Scientist: The target is a Herbaspirillum polyketide cyclase/dehydrase/lipid transport protein: MSAPLPVLVLHVTLPVAAAQAYAFLADPRNMAQWASGLGQGLTQEGGAWVAEGETGKVSIRFAEPNPYGVLDHEVTLPGGARVAVPMRVVANGDAASELTFILFRQPGMDDKKFAEDAQWVMHDLQALQRLLSPPADSAGQAAAPAP

The starting nanobody is: QVQLQESGGGLVAAGGSLRLSCAASGNIDRLYVMGWYRQAPGKERELVASISSGGTTNYADSVKGRFTISRDNAKNTVYLAMASLKPEDTAVYYCAAMDYYYPYRAYVSEKDYDYWGQGTQVTVSS

This is the structural model for those sequences.
């Protein structure tokens, strides 16, 4: 039996309703627009979604569509290691939502490496936030990204 | 911490061969990509070859067909077999390794490698 890993719960407020955020995030074809490192994006291979690059194949298996905002996925890295990524989006009023990302400190990882991983996750979540934000010179309510 | 130590460099005539070794020590059970970079005088450091823990290899175009990367997990060692060497292969060769981290990395860059060796000189005479 293994001890529980240390964890960070990272989050960002998205300027769209939860249903809009979920629809965007639940579509694997959108993932490379915000998650850095996936290059040209994911293509479907059977029951998984893959990006093939210089390090080899990264494959991702997503949670089934659901009404609860659950966006959990499992990543298989080159060489076969598997990483769970718990994610969920919930409403924060009628026009905004909160996205959570649980980051586990892997065994043997020191504080510096864990802080670097957290910075990468926050960079991606902030990119997602900007992606879903209206242009700066228009009214925020009227200019929200299209569902 | 992981430490990487290169060996096997030296002076060789054009057309010759060398085999570089990189021994890894410390907490190595998390290393999923290891590779070789090189830096010629006055040039940027560039990828030569990489190999994942599952055996997936990647090569720079300039060395395809001449260089072979391999990995011996029992000895925690990565090798670069270099054949048909050219004067433009003259460089310091660095072993590098990447551990598990933020999971969306099918594409990586030099800055993403966590551990680096001290380098070994390869000089190819004309």
């Amino acid at each position: 039996m293994s001890a529980p890993l240390p964890v960070l719960v990272l989050h960002v407020t998205l300027p769209v309703a939860a249903a809009q955020a979920y629809a965007f995030l639940a579509d694997p074809r959108n993932m490379a627009q915000w998650a850095s490192g996936l290059g040209q994006g994911l293509t479907q291979e059977g029951g998984a979604w893959v990006a093939e690059g210089e390090t080899g194949k990264v494959s991702i298996r997503f949670a089934e569509p659901n009404p609860y905002g659950v966006l959990d996925h499992e990543v298989t890295l080159p060489g076969g290691a598997r990483v769970a990524v718990p994610m969920r989006v919930v409403a924060n009023g009628d026009a905004a939502s909160e996205l959570t990302f649980i980051l586990f400190r892997q065994p043997g990882m020191d504080d510096k490496k864990f802080a670097e991983d957290a910075q990468w996750v926050m960079h991606d979540l902030q990119a997602l936030q900007r992606l879903l934000s209206p242009p700066a010179d228009s009214a925020g309510q009227a200019a929200a990204p299209a569902p | 911490q992981v430490q990487l130590q290169e060996s096997g460099g030296g002076l060789v005539a054009a057309g010759g061969s060398l085999r570089l070794s990189c021994a890894a020590s410390g907490n190595i059970d998390r290393l999923y990509v290891m590779g070789w970079y090189r830096q010629a005088p006055g040039k940027e450091r560039e990828l030569v070859a990489s190999i994942s823990s599952g055996g997936t290899t990647n090569y720079a175009d300039s060395v395809k067909g001449r260089f072979t990367i391999s990995r011996d997990n029992a000895k925690n060692t990565v090798y670069l077999a270099m054949a048909s060497l050219k004067p433009e292969d003259t460089a310091v060769y660095y072993c590098a390794a990447m551990d598990y981290y933020y999971p969306y990395r099918a594409y990586v860059s030099e800055k993403d490698y966590d551990y680096w060796g001290q380098g070994t000189q390869v000089t190819v005479s004309s």

All structures and changes in binding here are computed predictions, not laboratory measurements.

Numbering each chain sequentially, the first trial is Y32->W/Y100->L in the binder. Y32 grazes target P78, and Y100 rests against target L77. Can this pair be regarded as beneficial?

Colleague: No, it is predicted to be inconsequential, so the starting design remains our template. W32 reaches target T55, L77 and P78, and L100 still meets L77, while binder Y102 stops packing against target D124. The extra surface brings no evident gain.

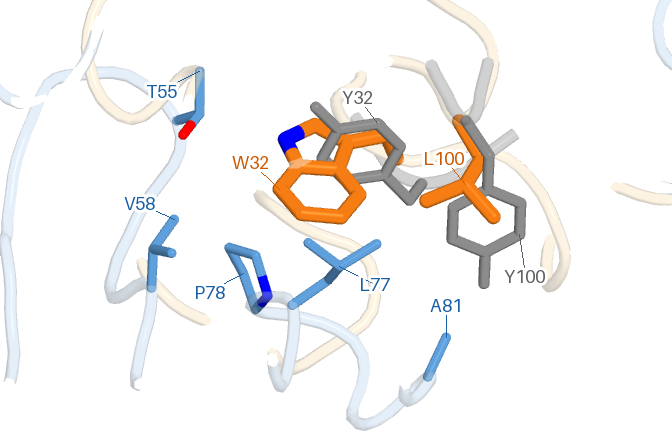
Y32->W/Y100->L is shown near target T55, L77 and P78, with old side chains gray, new ones orange and target residues blue. Here and below, any dashes link polar atoms that lie close in one sampled model; a bond that most other predictions lack is treated as absent in the text.

Scientist: Binder N58 touches target E54, while binder D114 forms a salt bridge with target K113 but lies near the like-charged E116. Would N58->K/D114->P make the binder better?

Colleague: Probably not; predicted binding looks unchanged, and the template stays. K58 makes a salt bridge with target E54, while P114 has no lasting contact. One bridge may simply compensate for the other.

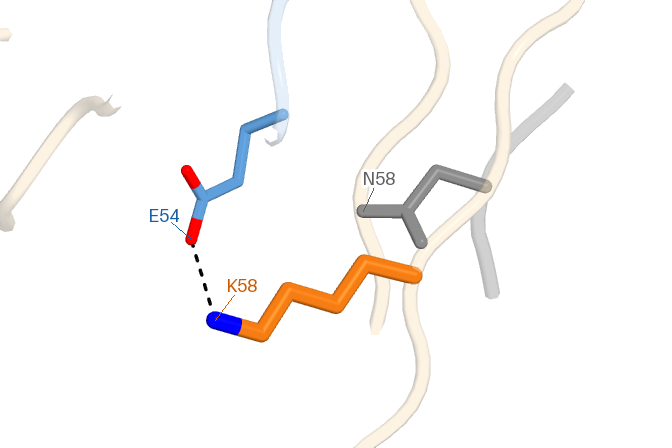
N58->K is shown beside target E54.

Scientist: In the binder's CDR3, Y102 lies against target helix residues W120, V121 and D124, hydrogen-bonding to the last. Tell me if Y102->A compromises binding.

Colleague: No, binding is predicted to stay intact, though the swap isn't kept. A102 only brushes target V121, and binder S53 gains a hydrogen bond to the backbone of target P78. The ring seems dispensable in this template.

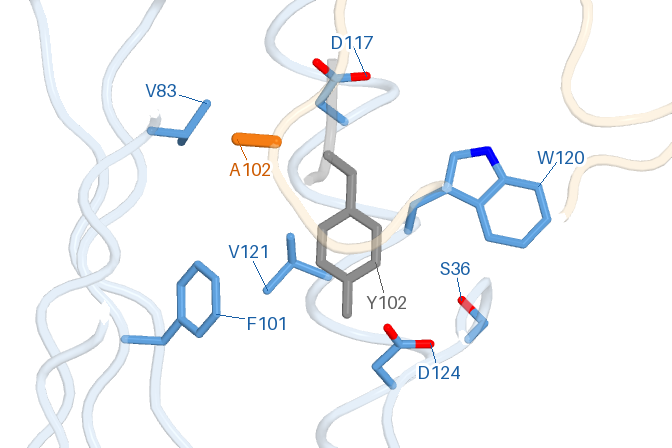
Y102->A is shown with target W120, V121 and D124.

Scientist: Binder D29, in CDR1, has no stable partner, and S52, in CDR2, skims target T55, P78 and G79. Choose one label for D29->F/S52->A: beneficial, detrimental, or neutral.

Colleague: Beneficial, by a large predicted margin, and this becomes the template. F29 settles against the target loop at Q106, G108 and M109, and A52 against T55. Binder N27 and V108 gain hydrogen bonds to target D110 and E54, respectively. Replacing polar groups with nonpolar contact plausibly helps, but neither swap can take the credit alone.

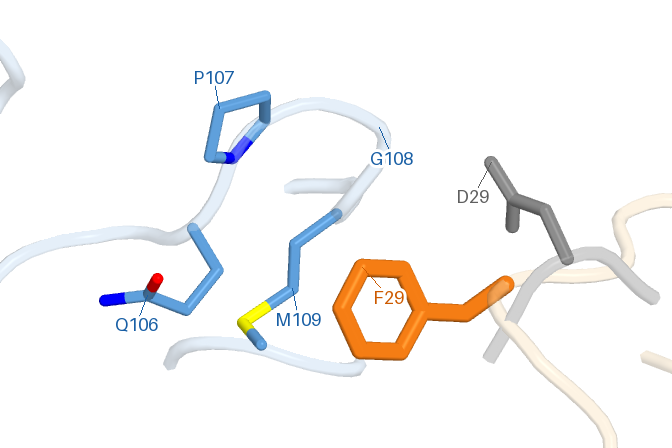
D29->F is shown near target Q106, G108 and M109, with the old binder laid onto the new pose.

Scientist: Binder Y104 sits among target M31, A35, L38, I60, V75 and F101 and hydrogen-bonds to H73. Binder V108 contacts target E54. Can Y104->F/V108->S be regarded as beneficial?

Colleague: No, it is predicted to be severely detrimental and is dropped. No reliable pose emerges, so the new contacts are unknown. Losing the hydroxyl that pairs with a histidine in a greasy pocket could be costly, though serine at 108 may also contribute.

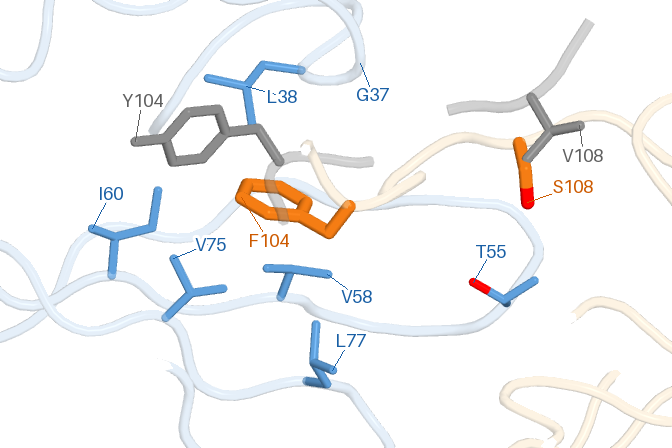
Y104->F/V108->S is shown with target L38, T55, I60 and V75.

Scientist: Binder Y32 makes only glancing contact with target L77 and P78. Would Y32->N make the binder better?

Colleague: Probably, yes. Predicted binding improves, and N32 joins the template. It has no persistent contact itself, but binder Y100 now meets target T55, and binder Y101 meets target M109. Removing an underused ring may let CDR3 settle differently.

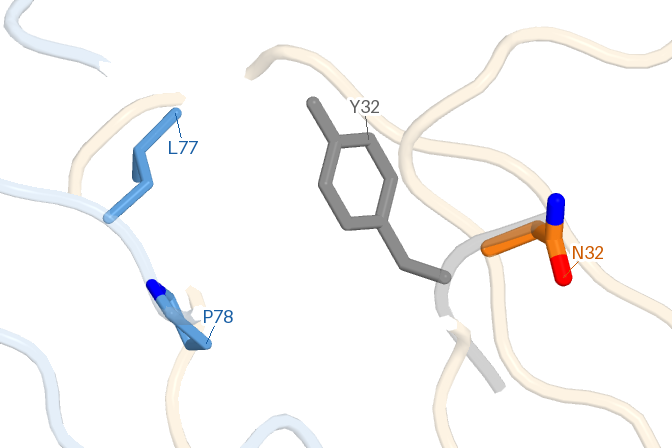
Y32->N is shown near target L77 and P78.

Scientist: Binder R30 brushes target Q106 and P107. Binder Y107 lies along target L38, E52 and G53, with hydrogen bonds to the backbones of G37 and E52. Tell me if R30->H/Y107->I compromises binding.

Colleague: Yes, modelled binding is compromised, so the template stands. H30 finds no stable partner. I107 keeps the backbone bond to target G37 and touches G39, but loses the ring's contacts. A branched side chain may cover this loop poorly, although its effect isn't isolated.

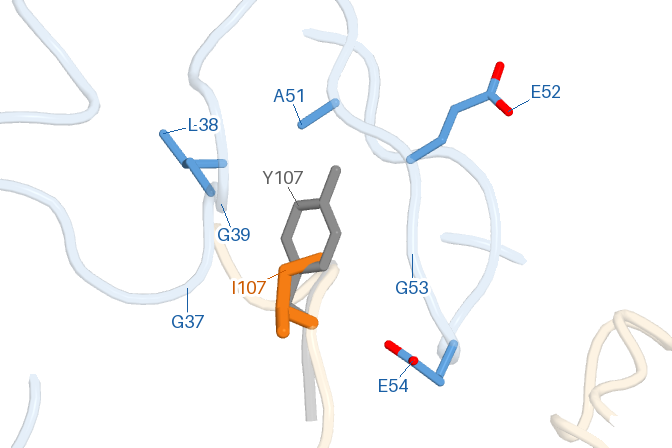
Y107->I is shown with target G37, L38, G39, E52 and G53.

Scientist: Binder Y102 still touches target W120 and V121 and bonds to D124. Which label fits Y102->I: beneficial, detrimental, or neutral?

Colleague: Detrimental in the prediction, so tyrosine stays. I102 retains only target V121, and binder D99 loses its salt bridge to target K113. Since alanine is tolerated in the earlier template, the trouble may be isoleucine's branched shape shifting the loop, more than the missing ring.

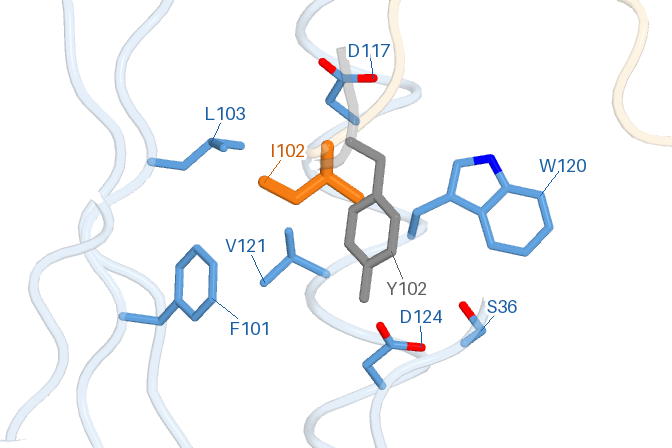
Y102->I is shown beside target W120, V121 and D124.

Scientist: Binder R105 hydrogen-bonds through its backbone to target T55, and binder Y115 just reaches target K113. Can R105->E/Y115->G be regarded as beneficial?

Colleague: No, it is computed to be strongly detrimental and is discarded. E105 keeps the backbone bond, and G115 gives up only a faint contact, so the contacts don't explain the drop. Charge reversal or glycine's flexibility might unsettle CDR3.

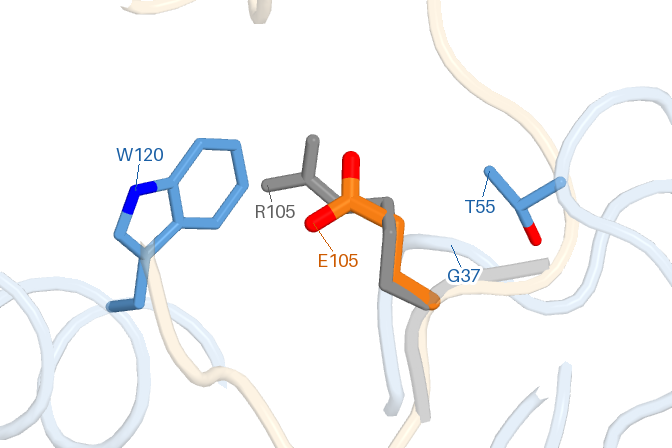
R105->E is shown with target G37, T55 and W120.

Scientist: Binder Y101 touches target M109 and D117. Binder A106 fits against target A51 and V58, making backbone hydrogen bonds with G37, E54 and T55. Would Y101->P/A106->L make the binder better?

Colleague: Probably not; the prediction looks worse, and neither is kept. P101 adds target K113, and L106 adds target L38 and E52, yet binder Y107 loses its backbone bond to target G37. Leucine may be wedging apart closely paired backbones.

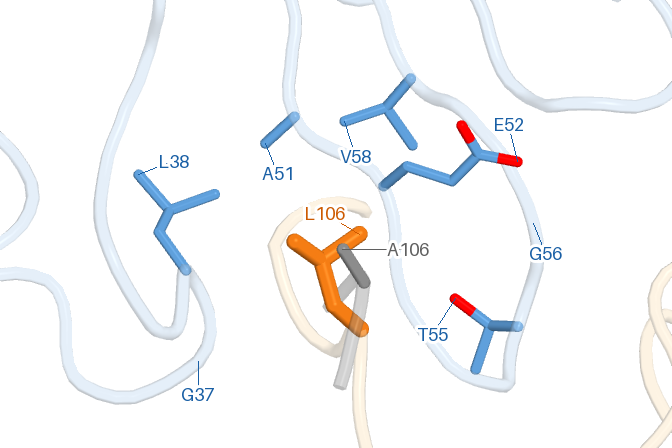
A106->L is shown among target G37, L38, A51, E52 and V58.

Scientist: Tell me if Y101->P alone, replacing that ring against target M109 and D117, compromises binding.

Colleague: Yes, binding is predicted to weaken, so Y101 stays. P101 now touches target T55 instead. Proline is therefore unfavorable even without the leucine, perhaps because it removes the ring and constrains the loop's backbone.

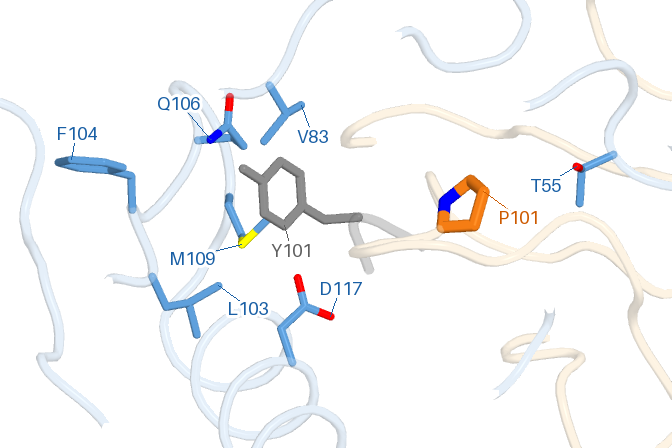
Y101->P is shown with target T55, M109 and D117.

Scientist: Binder Y100 leans on target T55, and binder A106 sits against target A51 and V58. Choose a label for Y100->G/A106->L: beneficial, detrimental, or neutral.

Colleague: Detrimental, with a large predicted loss, and the template is unchanged. G100 loses contact. L106 adds target L38 but no longer bonds to T55, and the bond between binder Y107 and target G37 disappears again. That recurrence suggests crowding by leucine, while glycine may loosen the loop further.

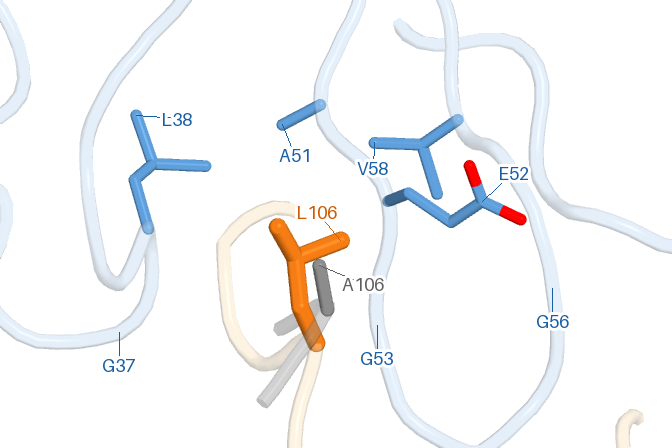
A106->L is shown near target G37, L38, A51 and V58.

Scientist: In the template, binder F29 rests on target G108, and binder T56 on target G56. Can F29->L/T56->H be regarded as beneficial?

Colleague: No, it is expected to be detrimental and isn't carried forward. L29 touches target G108, M109 and K113, while H56 meets target E54 and G56 and hydrogen-bonds to the G53 backbone. These added contacts leave the decline unexplained.

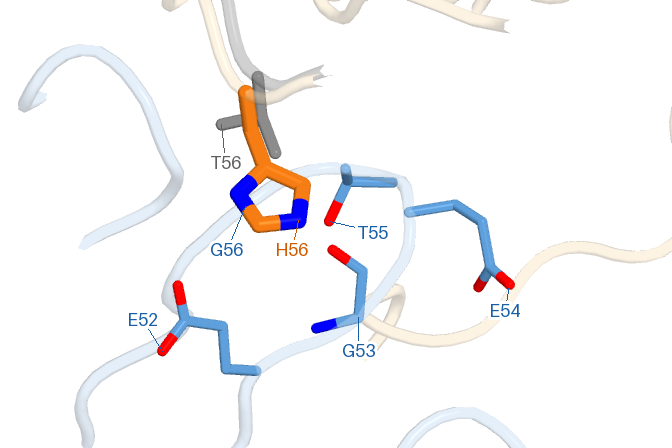
T56->H is shown beside target G53, E54 and G56.

Scientist: Binder F29 remains on target G108, and binder L31 lightly touches target L77 and P78. Would F29->M/L31->K make the binder better?

Colleague: Probably not; predicted binding looks far worse, so both are dropped. M29 reaches target G108, M109 and K113, and K31 has no regular partner. A flat ring may suit the glycine-containing loop better than leucine or methionine does, or lysine may be poorly placed near a nonpolar patch. The paired swaps can't separate these ideas.

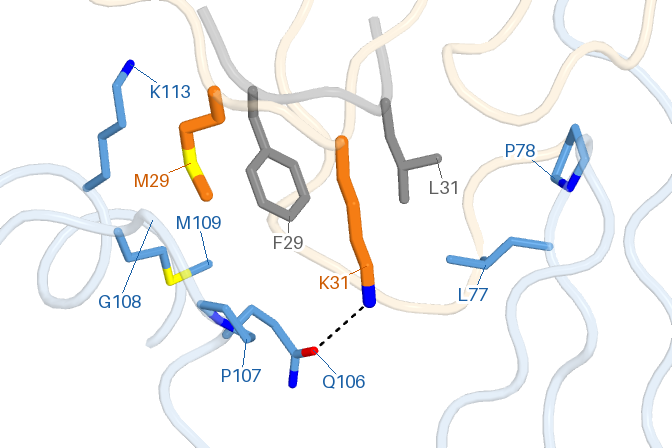
F29->M/L31->K is shown with target L77, P78, G108, M109 and K113.

Scientist: Binder Y100 contacts target T55, and binder Y107 covers target L38, E52 and G53, its hydroxyl bonding to the E52 backbone. Tell me if Y100->Q/Y107->F compromises binding.

Colleague: It doesn't; it is predicted to strengthen it, making this the template. Q100 keeps target T55. F107 loses the E52 hydrogen bond but preserves the ring contacts and the backbone bond to target G37, and adds G39. Binder N32 also gains a bond to the target T55 backbone. The ring at 107 seems to matter more than its hydroxyl, though the gain belongs to the pair.

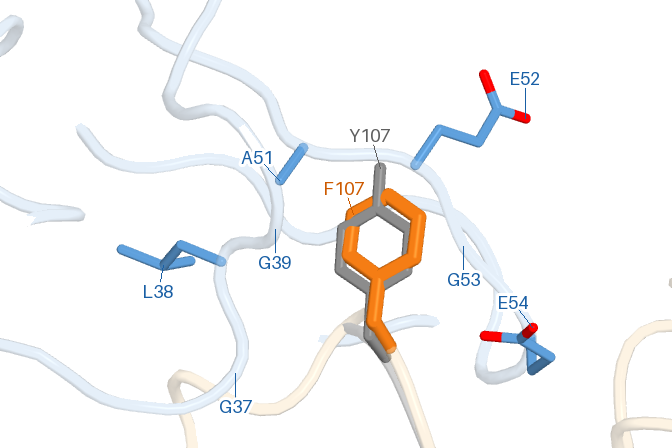
Y107->F is shown with target G37, L38, G39, E52 and G53.

Scientist: Which design is best overall?

Colleague: The one carrying D29->F/Y32->N/S52->A/Y100->Q/Y107->F. It is predicted to bind far better than the start, with a confidently modelled interface: QVQLQESGGGLVAAGGSLRLSCAASGNIFRLNVMGWYRQAPGKERELVASIASGGTTNYADSVKGRFTISRDNAKNTVYLAMASLKPEDTAVYYCAAMDQYYPYRAFVSEKDYDYWGQGTQVTVSS

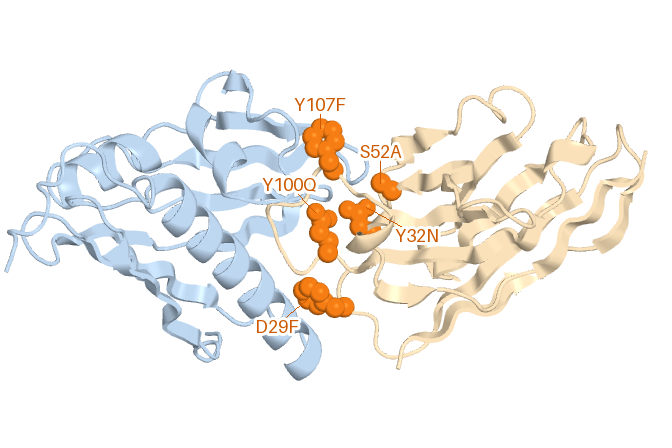
The final complex is shown with the target pale blue, the binder pale orange and side chains that differ from the start as orange spheres.

Scientist: What does this target want from a binder?

Colleague: The predictions favor an interface carried by CDR3. Binder Y104 fills a hydrophobic pocket and bonds to target H73, a small A106 allows backbone pairing with the target loops, and an aromatic ring at 107 covers target L38, E52 and G53. Binder Y101 and Y102 lie along the helix around target W120, although 102 tolerates alanine in the starting design.

They also favor phenylalanine at binder 29, against target Q106, G108 and M109, together with alanine at binder 52. That alanine joins the binder's polar N32 and Q100 around target T55. Of the retained swaps, only Y32->N is shown to help alone.

The predictions argue against proline at binder 101 and isoleucine at 102. Less certainly, because the swaps come in pairs, they discourage bulk at 106, aliphatic replacements at 29 or 107, removing the hydroxyl at 104, lysine at 31, glutamate at 105, and glycine at 100 or 115. Extra contacts alone don't ensure better predicted binding, especially when they cost backbone hydrogen bonds.